# Nanobody edits against a DoxX family protein

The target is a DoxX family protein from Mycobacteriaceae.

Target sequence: MTDAAENTDGKKGLLAGIGLTLAGLAHFIKPDLFTGITATAFPQDIDKHLKVNGSIETALGVGLIVPPTRKVATIGVLGYVLYLVANVARNR

Starting nanobody, numbered sequentially along the chain: QVQLVESGGGSVQAGGSLRLSCAASGVDRSIAYLGWFRQAPGKQREFVAAIFIALGITYYADSVKGRFTITRDNAKNTMYLQMDSLKPEDTAVYYCNAERAILPNPELTYWGQGTQVTVSS

The predicted pose of the binder on its target:
């Protein structure tokens, strides 16, 4: 275990990855938590987008946990956020 | 926005117990976890424990596993850290922490003011 892994920045990356993975999985386990927010961005086909978004978040979260993929997954999260924001703006 | 207020710190003899509280306001569904970090004089701030909001999963630093327990009362928006079997090396300022699920980013990270815990030999 390295000093970088024990400092705040290292642990925050891991915590973010764990959190996103769990949020992604929660789309399938407790979809009611996400129905309202999903409907804001994707008012049509909410059930489809719950599954799609849950899958994306799970994959990105795992990518953040694994050090070799963390940088690529970080870029992916930025793209996912832009995708969500664009859909909210479109579906006002 | 998110506001975090710690309480429950104090002084205790080694082997004793304390329970820290973190009153969290402004927490919404975009918050990934609530957690505790601590900083002893002359050391970097270090992770202690977290509870992930989506599924209630807890995660602990190895140095506190088995001795500390993190819980959350959803109805009160309050997180607790039960600290048992305290050691002098647990002496630090303990910070309540919240972070949004998107990225590890200082602008998406929220900290409380800190509460002092002192463990005497």
């Amino acid at each position: 275990m390295t000093d970088a892994a024990e400092n705040t920045d290292g642990k925050k990356g891991l915590l973010a990855g764990i959190g996103l993975t769990l949020a992604g999985l929660a789309h399938f386990i407790k979809p009611d938590l996400f129905t309202g927010i999903t409907a804001t961005a994707f008012p049509q086909d909410i059930d489809k987008h719950l599954k799609v978004n849950g899958s994306i978040e799970t994959a990105l979260g795992v990518g953040l946990i694994v050090p070799p993929t963390r940088k690529v997954a970080t870029i992916g999260v930025l793209g996912y956020v832009l995708y969500l924001v664009a859909n909210v703006a479109r579906n006002r | 926005q998110v506001q975090l207020v710690e309480s429950g710190g104090g002084s205790v003899q080694a082997g004793g117990s304390l329970r820290l509280s973190c009153a969290a306001s402004g927490v919404d569904r975009s918050i990934a976890y609530l957690g505790w970090f601590r900083q002893a004089p002359g050391k970097q701030r270090e992770f202690v424990a977290a509870i992930f909001i989506a599924l209630g999963i807890t995660y602990y630093a190895d140095s506190v596993k088995g001795r500390f327990t993190i819980t959350r009362d959803n109805a009160k928006n309050t997180m607790y850290l039960q600290m048992d079997s305290l050691k002098p090396e647990d002496t630090a300022v303990y910070y309540c922490n919240a972070e949004r699920a998107i990225l590890p980013n200082p602008e998406l990270t929220y900290w409380g003011q800190g509460t002092q815990v002192t463990v005497s030999s």

All structures and outcomes here are computed, so every verdict on binding is a prediction rather than a measurement.

## 1. Positions 52, 55 and 102

The first mutant changes F to L at position 52 and L to M at position 55, both in CDR2, and I to W at position 102 in CDR3. Binder F52 lies against target L15, I18, G19 and L22, binder L55 against target L22, A26 and I29, and binder I102 against target V81.

It ranks lower than the starting design, which is kept. The model cannot place it reliably, and no single edit can be blamed.

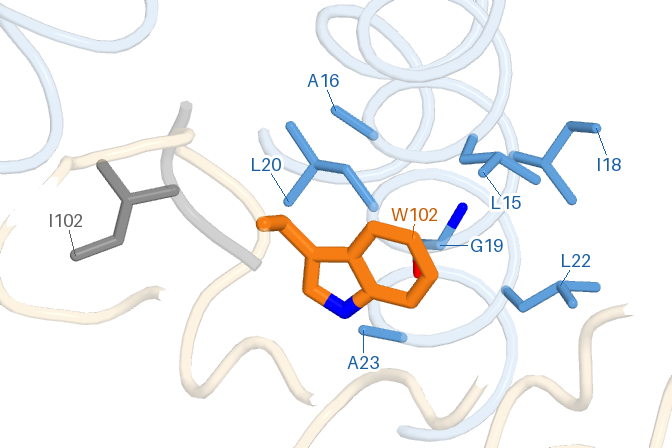
I to W at position 102, overlaid on the earlier pose with target L15, L20 and L22 among the residues drawn (old side chain gray, new orange, target blue). Each close-up shows one of several predicted models, with close polar atoms joined by dashes; a bond that most other predictions lack is treated as absent in the text.

## 2. Position 101

A to I at position 101 enlarges a CDR3 residue that only grazes target A16 and L20.

The ranking is essentially unchanged, and the starting design stays. The isoleucine rests on target L20, and contacts form elsewhere, including a backbone hydrogen bond from binder F47 to target E6. Binder L55 loses target I29, however, so gains and losses may cancel.

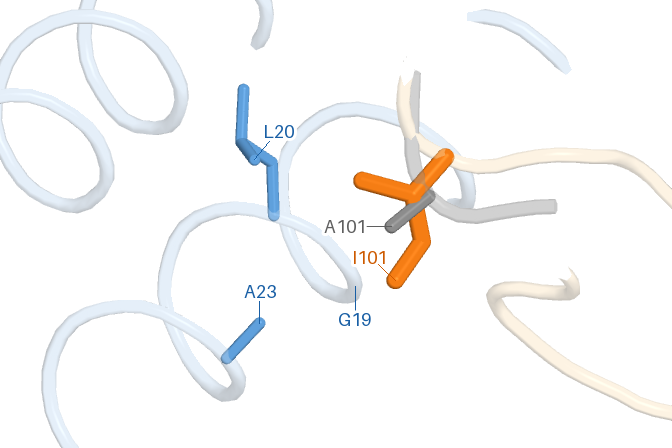
A to I at position 101, with target G19, L20 and A23.

## 3. Position 52

F to I at position 52 replaces the ring covering target L15, I18, G19 and L22 with a branched aliphatic side chain.

This edit is predicted to be harmful and is dropped. No dependable pose emerges. A flat ring probably fills the hollow that target G19 leaves in the helix surface better than isoleucine can.

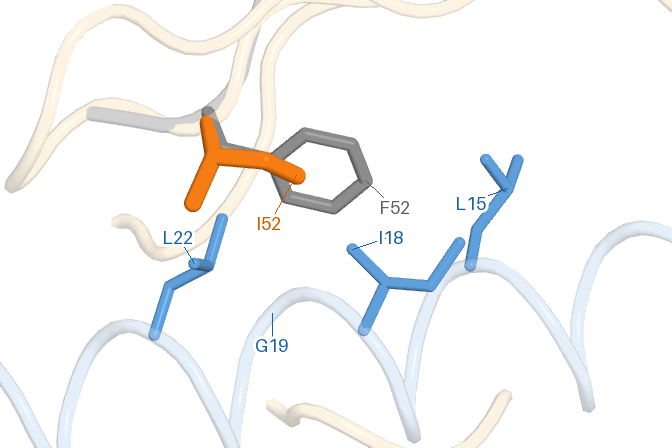
F to I at position 52, overlaid on the earlier pose with target L15, I18, G19 and L22.

## 4. Positions 59, 102 and 109

This mutant combines Y to M at position 59 in CDR2 with I to M at position 102 and T to S at position 109 in CDR3. The tyrosine contacts target L14 and L15, the isoleucine meets target V81, and the threonine brushes target K12.

It ranks higher and becomes the best design so far. Binder M102 reaches target L20, E57, V77, Y80 and V81, binder S109 hydrogen-bonds to target K12, and binder M59 makes only light contact. Binder A54 and A101 also settle against target A23 and L20, respectively. Methionine's flexible reach may suit the patch between helices, but the credit cannot be divided among the edits.

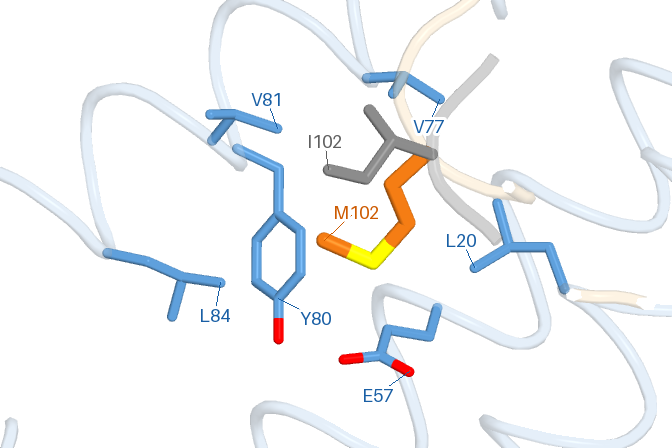
I to M at position 102, with target L20, E57, V77, Y80, V81 and L84.

## 5. Position 33

Y to G at position 33 removes a CDR1 side chain that sits against target L15.

The mutant ranks far lower and is discarded. Its placement is uncertain. Glycine likely leaves a gap beside the target leucine and may also loosen the binder's backbone.

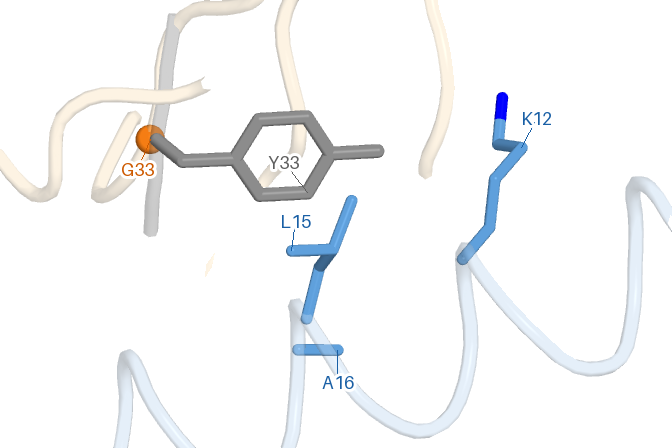
Y to G at position 33, overlaid on the earlier pose with target K12, L15 and A16.

## 6. Position 97

N to D at position 97 puts a negative charge at the base of CDR3, where the asparagine just reaches target K12.

The edit is predicted to be helpful and is carried forward. Binder D97 forms a salt bridge with target K12, and binder F37 gains target T8, though binder M102 lets go of target V81. Aspartate and asparagine are similar in shape, so charge is the likely cause.

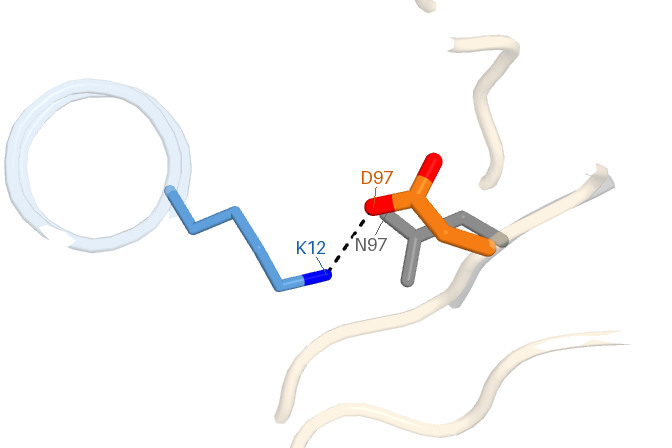
N to D at position 97, with target K12.

## 7. Positions 29, 33 and 102

The edits are R to Y at position 29 and Y to L at position 33 in CDR1, and M to E at position 102. In the best design so far, the arginine skims target F34 and I37, the tyrosine contacts target L15 and hydrogen-bonds to target K12, and the methionine meets target L20, E57 and Y80.

The combination ranks far lower and is not kept. It yields no trustworthy pose. A glutamate among hydrophobic residues and near target E57 could be costly, as could the loss of the ring at binder position 33, but neither is tested separately.

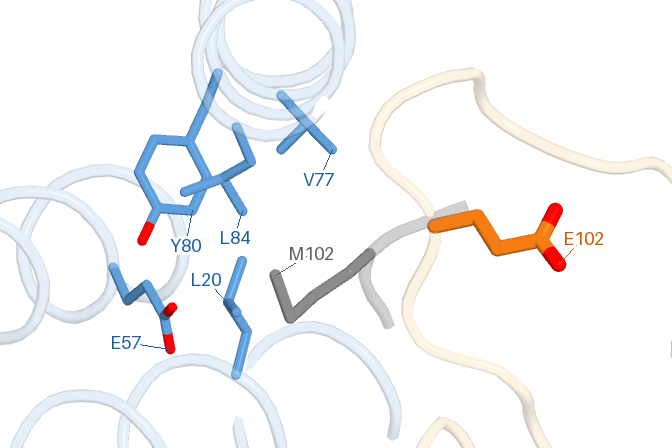
M to E at position 102, overlaid on the earlier pose with target L20, E57, V77, Y80 and L84.

## 8. Position 52

F to N at position 52 sets a small polar amide where the ring meets target L15, I18, G19 and L22.

Predicted to be very harmful, the edit is rejected. The model finds no settled arrangement. Asparagine probably covers too little of this nonpolar patch, whose side chains offer it no hydrogen-bond partner.

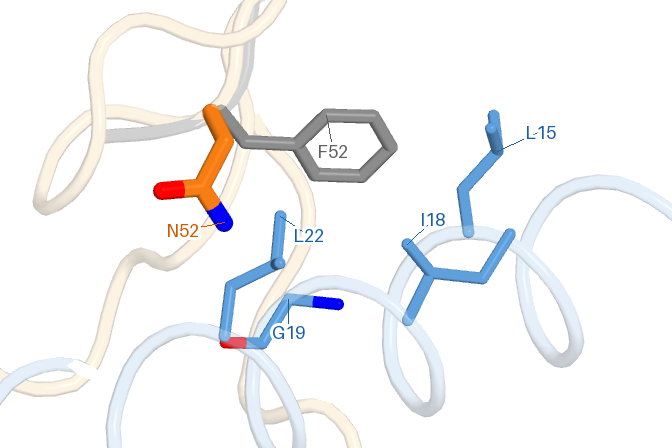
F to N at position 52, overlaid on the earlier pose with target L15, I18, G19 and L22.

## 9. Position 29

R to L at position 29 exchanges a charged side chain, in faint contact with target F34 and I37, for a hydrophobic one.

The mutant ranks higher and takes over as the best design so far. The leucine nestles against target L33 and F34, whose nonpolar surfaces plausibly suit it better than arginine. Binder A98 also gains a backbone hydrogen bond to target K12, and binder M102 regains target V81, while binder A54 loses target L22.

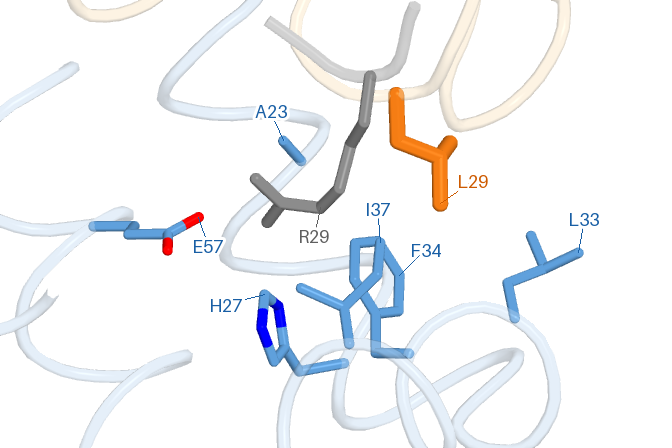
R to L at position 29, with target residues including L33, F34 and I37.

## 10. Position 101

A to Y at position 101 introduces a large ring where the alanine rests on target L20.

This mutant ranks far lower and is set aside. The tyrosine still touches target L20, but neighbouring binder M102 no longer does. Since isoleucine is tolerated here, the ring's greater bulk may be what disturbs the loop.

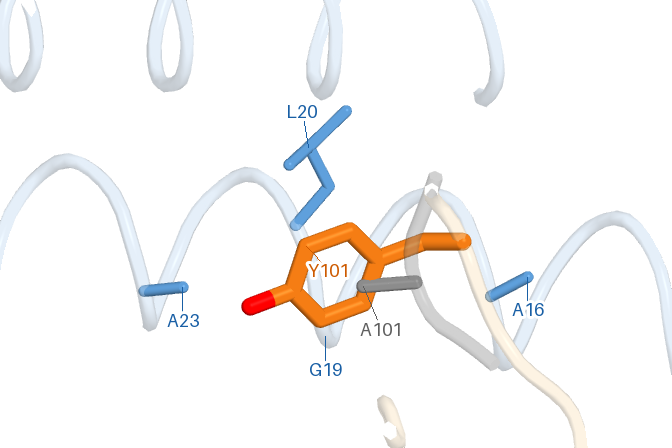
A to Y at position 101, with target A16, G19, L20 and A23.

## 11. Position 110

Y to Q at position 110 alters a CDR3 residue in marginal contact with target K12.

The edit is predicted to be harmless, but it brings no gain and is not adopted. The glutamine makes no consistent contact with the target. Binder D97 lies closer against target K12, while binder A98 loses its hydrogen bond there. Position 110 appears peripheral.

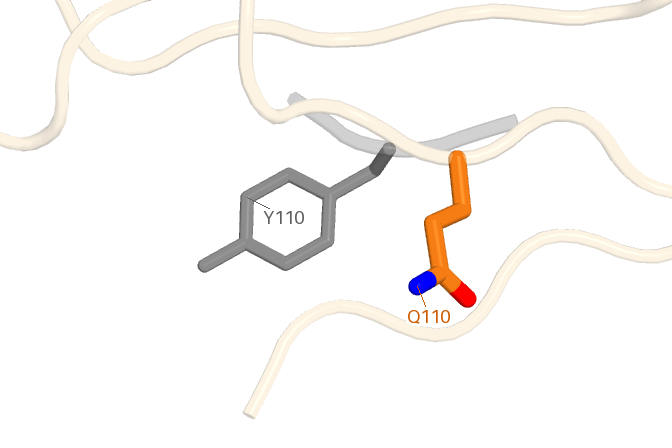
Y to Q at position 110, with the old binder overlaid on the new pose and no target residue near enough to draw.

## 12. Position 101

A to T at position 101 adds a hydroxyl and a methyl group to the residue touching target L20.

The ranking holds level, and alanine is retained. Threonine keeps the same contact with nothing else disturbed. As with isoleucine, modest growth seems to fit without adding much.

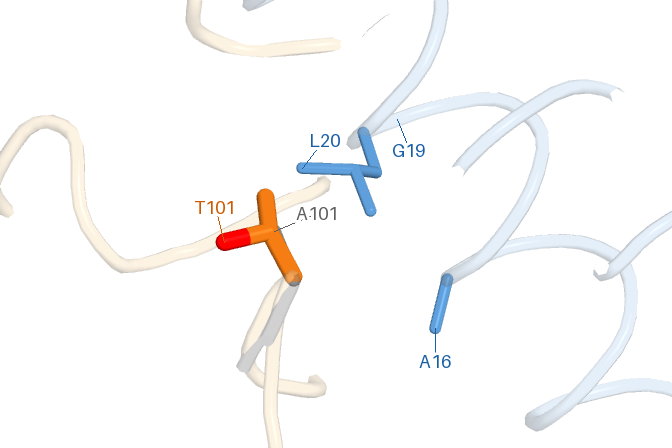
A to T at position 101, with target A16, G19 and L20.

## 13. Position 32

A to L at position 32 lengthens a CDR1 side chain lying against target A16 and G19.

The mutant ranks lower, so the alanine stays. The leucine keeps those contacts and adds target L20, but binder A101 and M102 both lose that residue, and binder A98 loses its hydrogen bond to target K12. The new contact seems to come at the price of displacing CDR3.

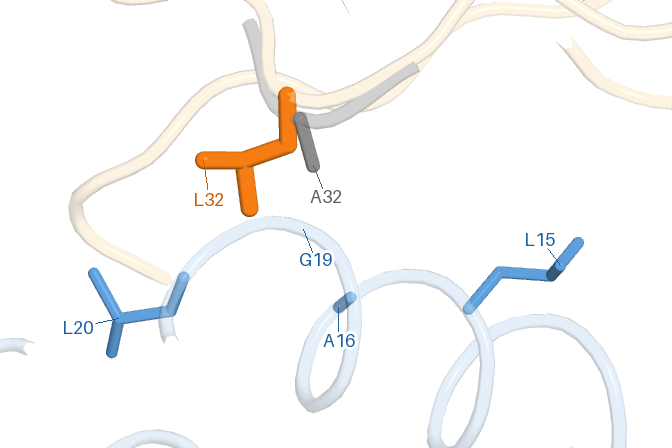
A to L at position 32, with target L15, A16, G19 and L20.

## 14. Position 97

D to N at position 97 restores the original amide in place of the aspartate paired with target K12.

The reversal is predicted to be harmful, and aspartate remains. The salt bridge gives way to a faint contact, binder A32 loses target A16 and G19, and binder M59 loses target L15. Together with mutant 6, this supports a role for the negative charge.

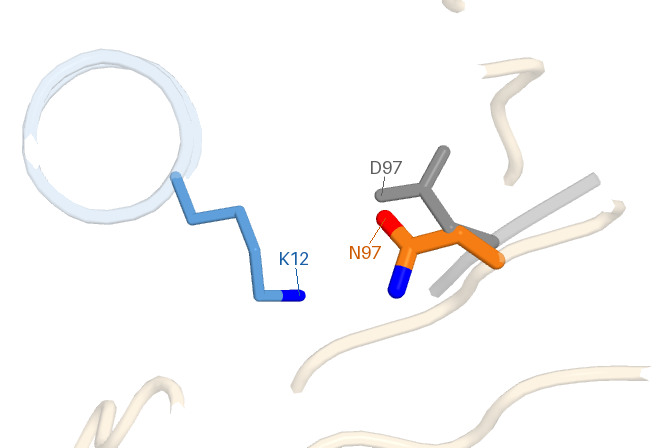
D to N at position 97, with target K12.

## 15. Positions 29, 32 and 55

This mutant changes L to Y at position 29, A to T at position 32 and L to T at position 55. Binder L29 contacts target L33 and F34, binder A32 contacts target A16 and G19, and binder L55 spans target L22, A26, I29 and K30.

It ranks far lower and is abandoned. No reliable pose is available to explain why. Every edit adds a hydroxyl at a largely nonpolar contact, which may be unfavorable, but their individual effects are unknown.

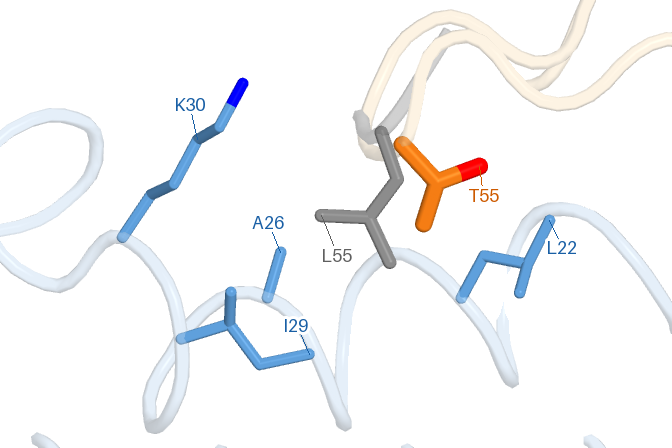
L to T at position 55, overlaid on the earlier pose with target L22, A26, I29 and K30.

## 16. Positions 32, 54 and 100

The edits are A to T at position 32, A to Y at position 54 in CDR2, and R to K at position 100 in CDR3. Binder A32 meets target A16 and G19, binder A54 meets target A23, and binder R100 grazes target A16.

Together they are predicted to be very harmful, and none is kept. Binder T32 holds only target G19, and binder K100 has no lasting contact. Binder Y54 reaches target A23, A26 and F34, while binder L29 loses target L33 and F34 and binder M59 loses target L15. The tyrosine may crowd out binder L29, although this mutant does not isolate that effect.

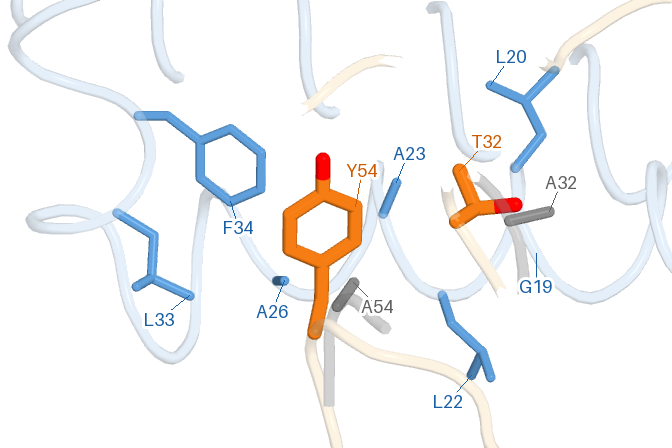
A to Y at position 54 and A to T at position 32, with target residues including G19, A23, A26 and F34.

## 17. Position 102

M to F at position 102 substitutes a rigid ring for the chain touching target L20, V77, Y80 and V81.

The mutant ranks lower, leaving methionine in place. Phenylalanine contacts target L20 and E57 but gives up target V77, Y80 and V81, and a hydrogen bond gained between binder Y33 and target K12 does not compensate. The ring probably cannot follow this surface as methionine does.

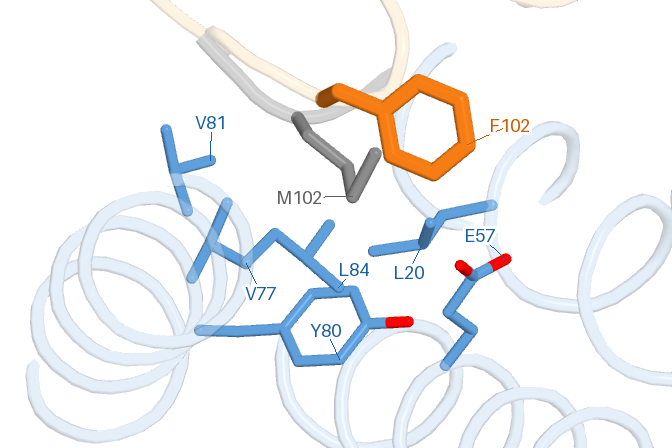
M to F at position 102, with target L20, E57, V77, Y80, V81 and L84.

## 18. Position 52

F to L at position 52, part of mutant 1, now appears alone, replacing the ring against target L15, I18, G19 and L22.

It ranks far lower and is not retained. Again the model gives no reliable placement. With isoleucine also ranking lower, hydrophobicity alone seems insufficient, and the ring's size and flatness probably matter.

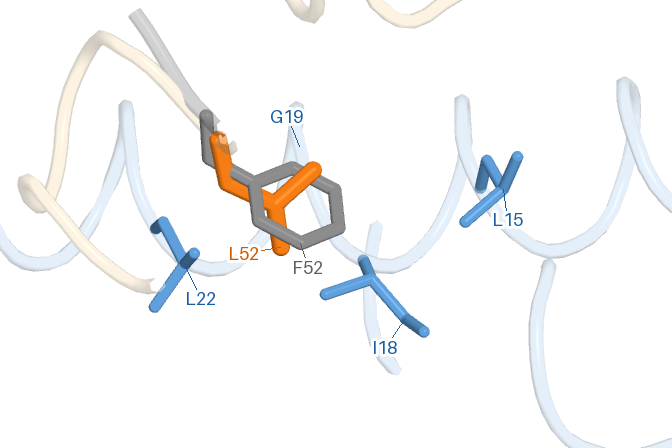
F to L at position 52, overlaid on the earlier pose with target L15, I18, G19 and L22.

## The best design and what the target favors

Mutant 9 is the best overall. It ranks far higher than the start and has a confidently predicted interface. It carries R to L at position 29, Y to M at position 59, N to D at position 97, I to M at position 102 and T to S at position 109.

Final sequence: QVQLVESGGGSVQAGGSLRLSCAASGVDLSIAYLGWFRQAPGKQREFVAAIFIALGITMYADSVKGRFTITRDNAKNTMYLQMDSLKPEDTAVYYCDAERAMLPNPELSYWGQGTQVTVSS

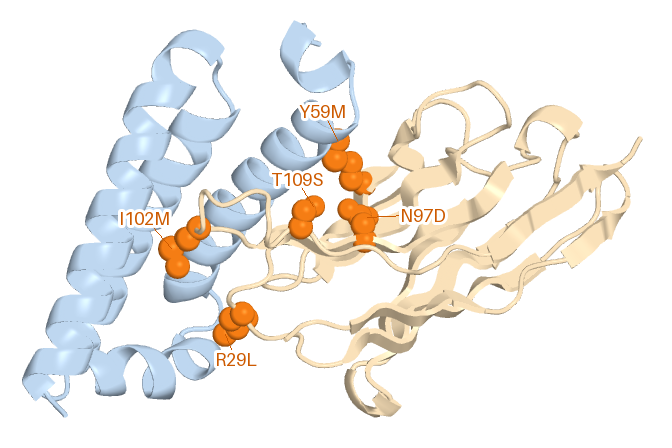
The whole final complex, with the target pale blue, the binder pale orange and the side chains that differ from the start as orange spheres.

The predictions favor close hydrophobic coverage of the target helix running from K11 to A26. Binder F52 over target L15, I18, G19 and L22 is central, and every replacement tried ranks lower. Binder Y33 against target L15 also appears important. Binder F37, F47, L55, I57 and W111 extend the modelled interface, though none is tested alone.

Around this core, the predictions favor aspartate at binder position 97 to pair with target K12, leucine at position 29 for target L33 and F34, and flexible methionine at position 102 for target L20, V77, Y80 and V81. The separate value of binder M59 and S109 is unresolved, and position 110 tolerates glutamine.

The predictions argue against removing the rings at binder positions 33 and 52, neutralizing position 97, or placing phenylalanine at 102. They also disfavor bulk where the binder approaches the helix closely: position 32 does better with alanine than leucine, and position 101 accepts alanine, threonine or isoleucine but not tyrosine. On this target, a larger side chain that gains a contact often appears to cost its neighbours theirs.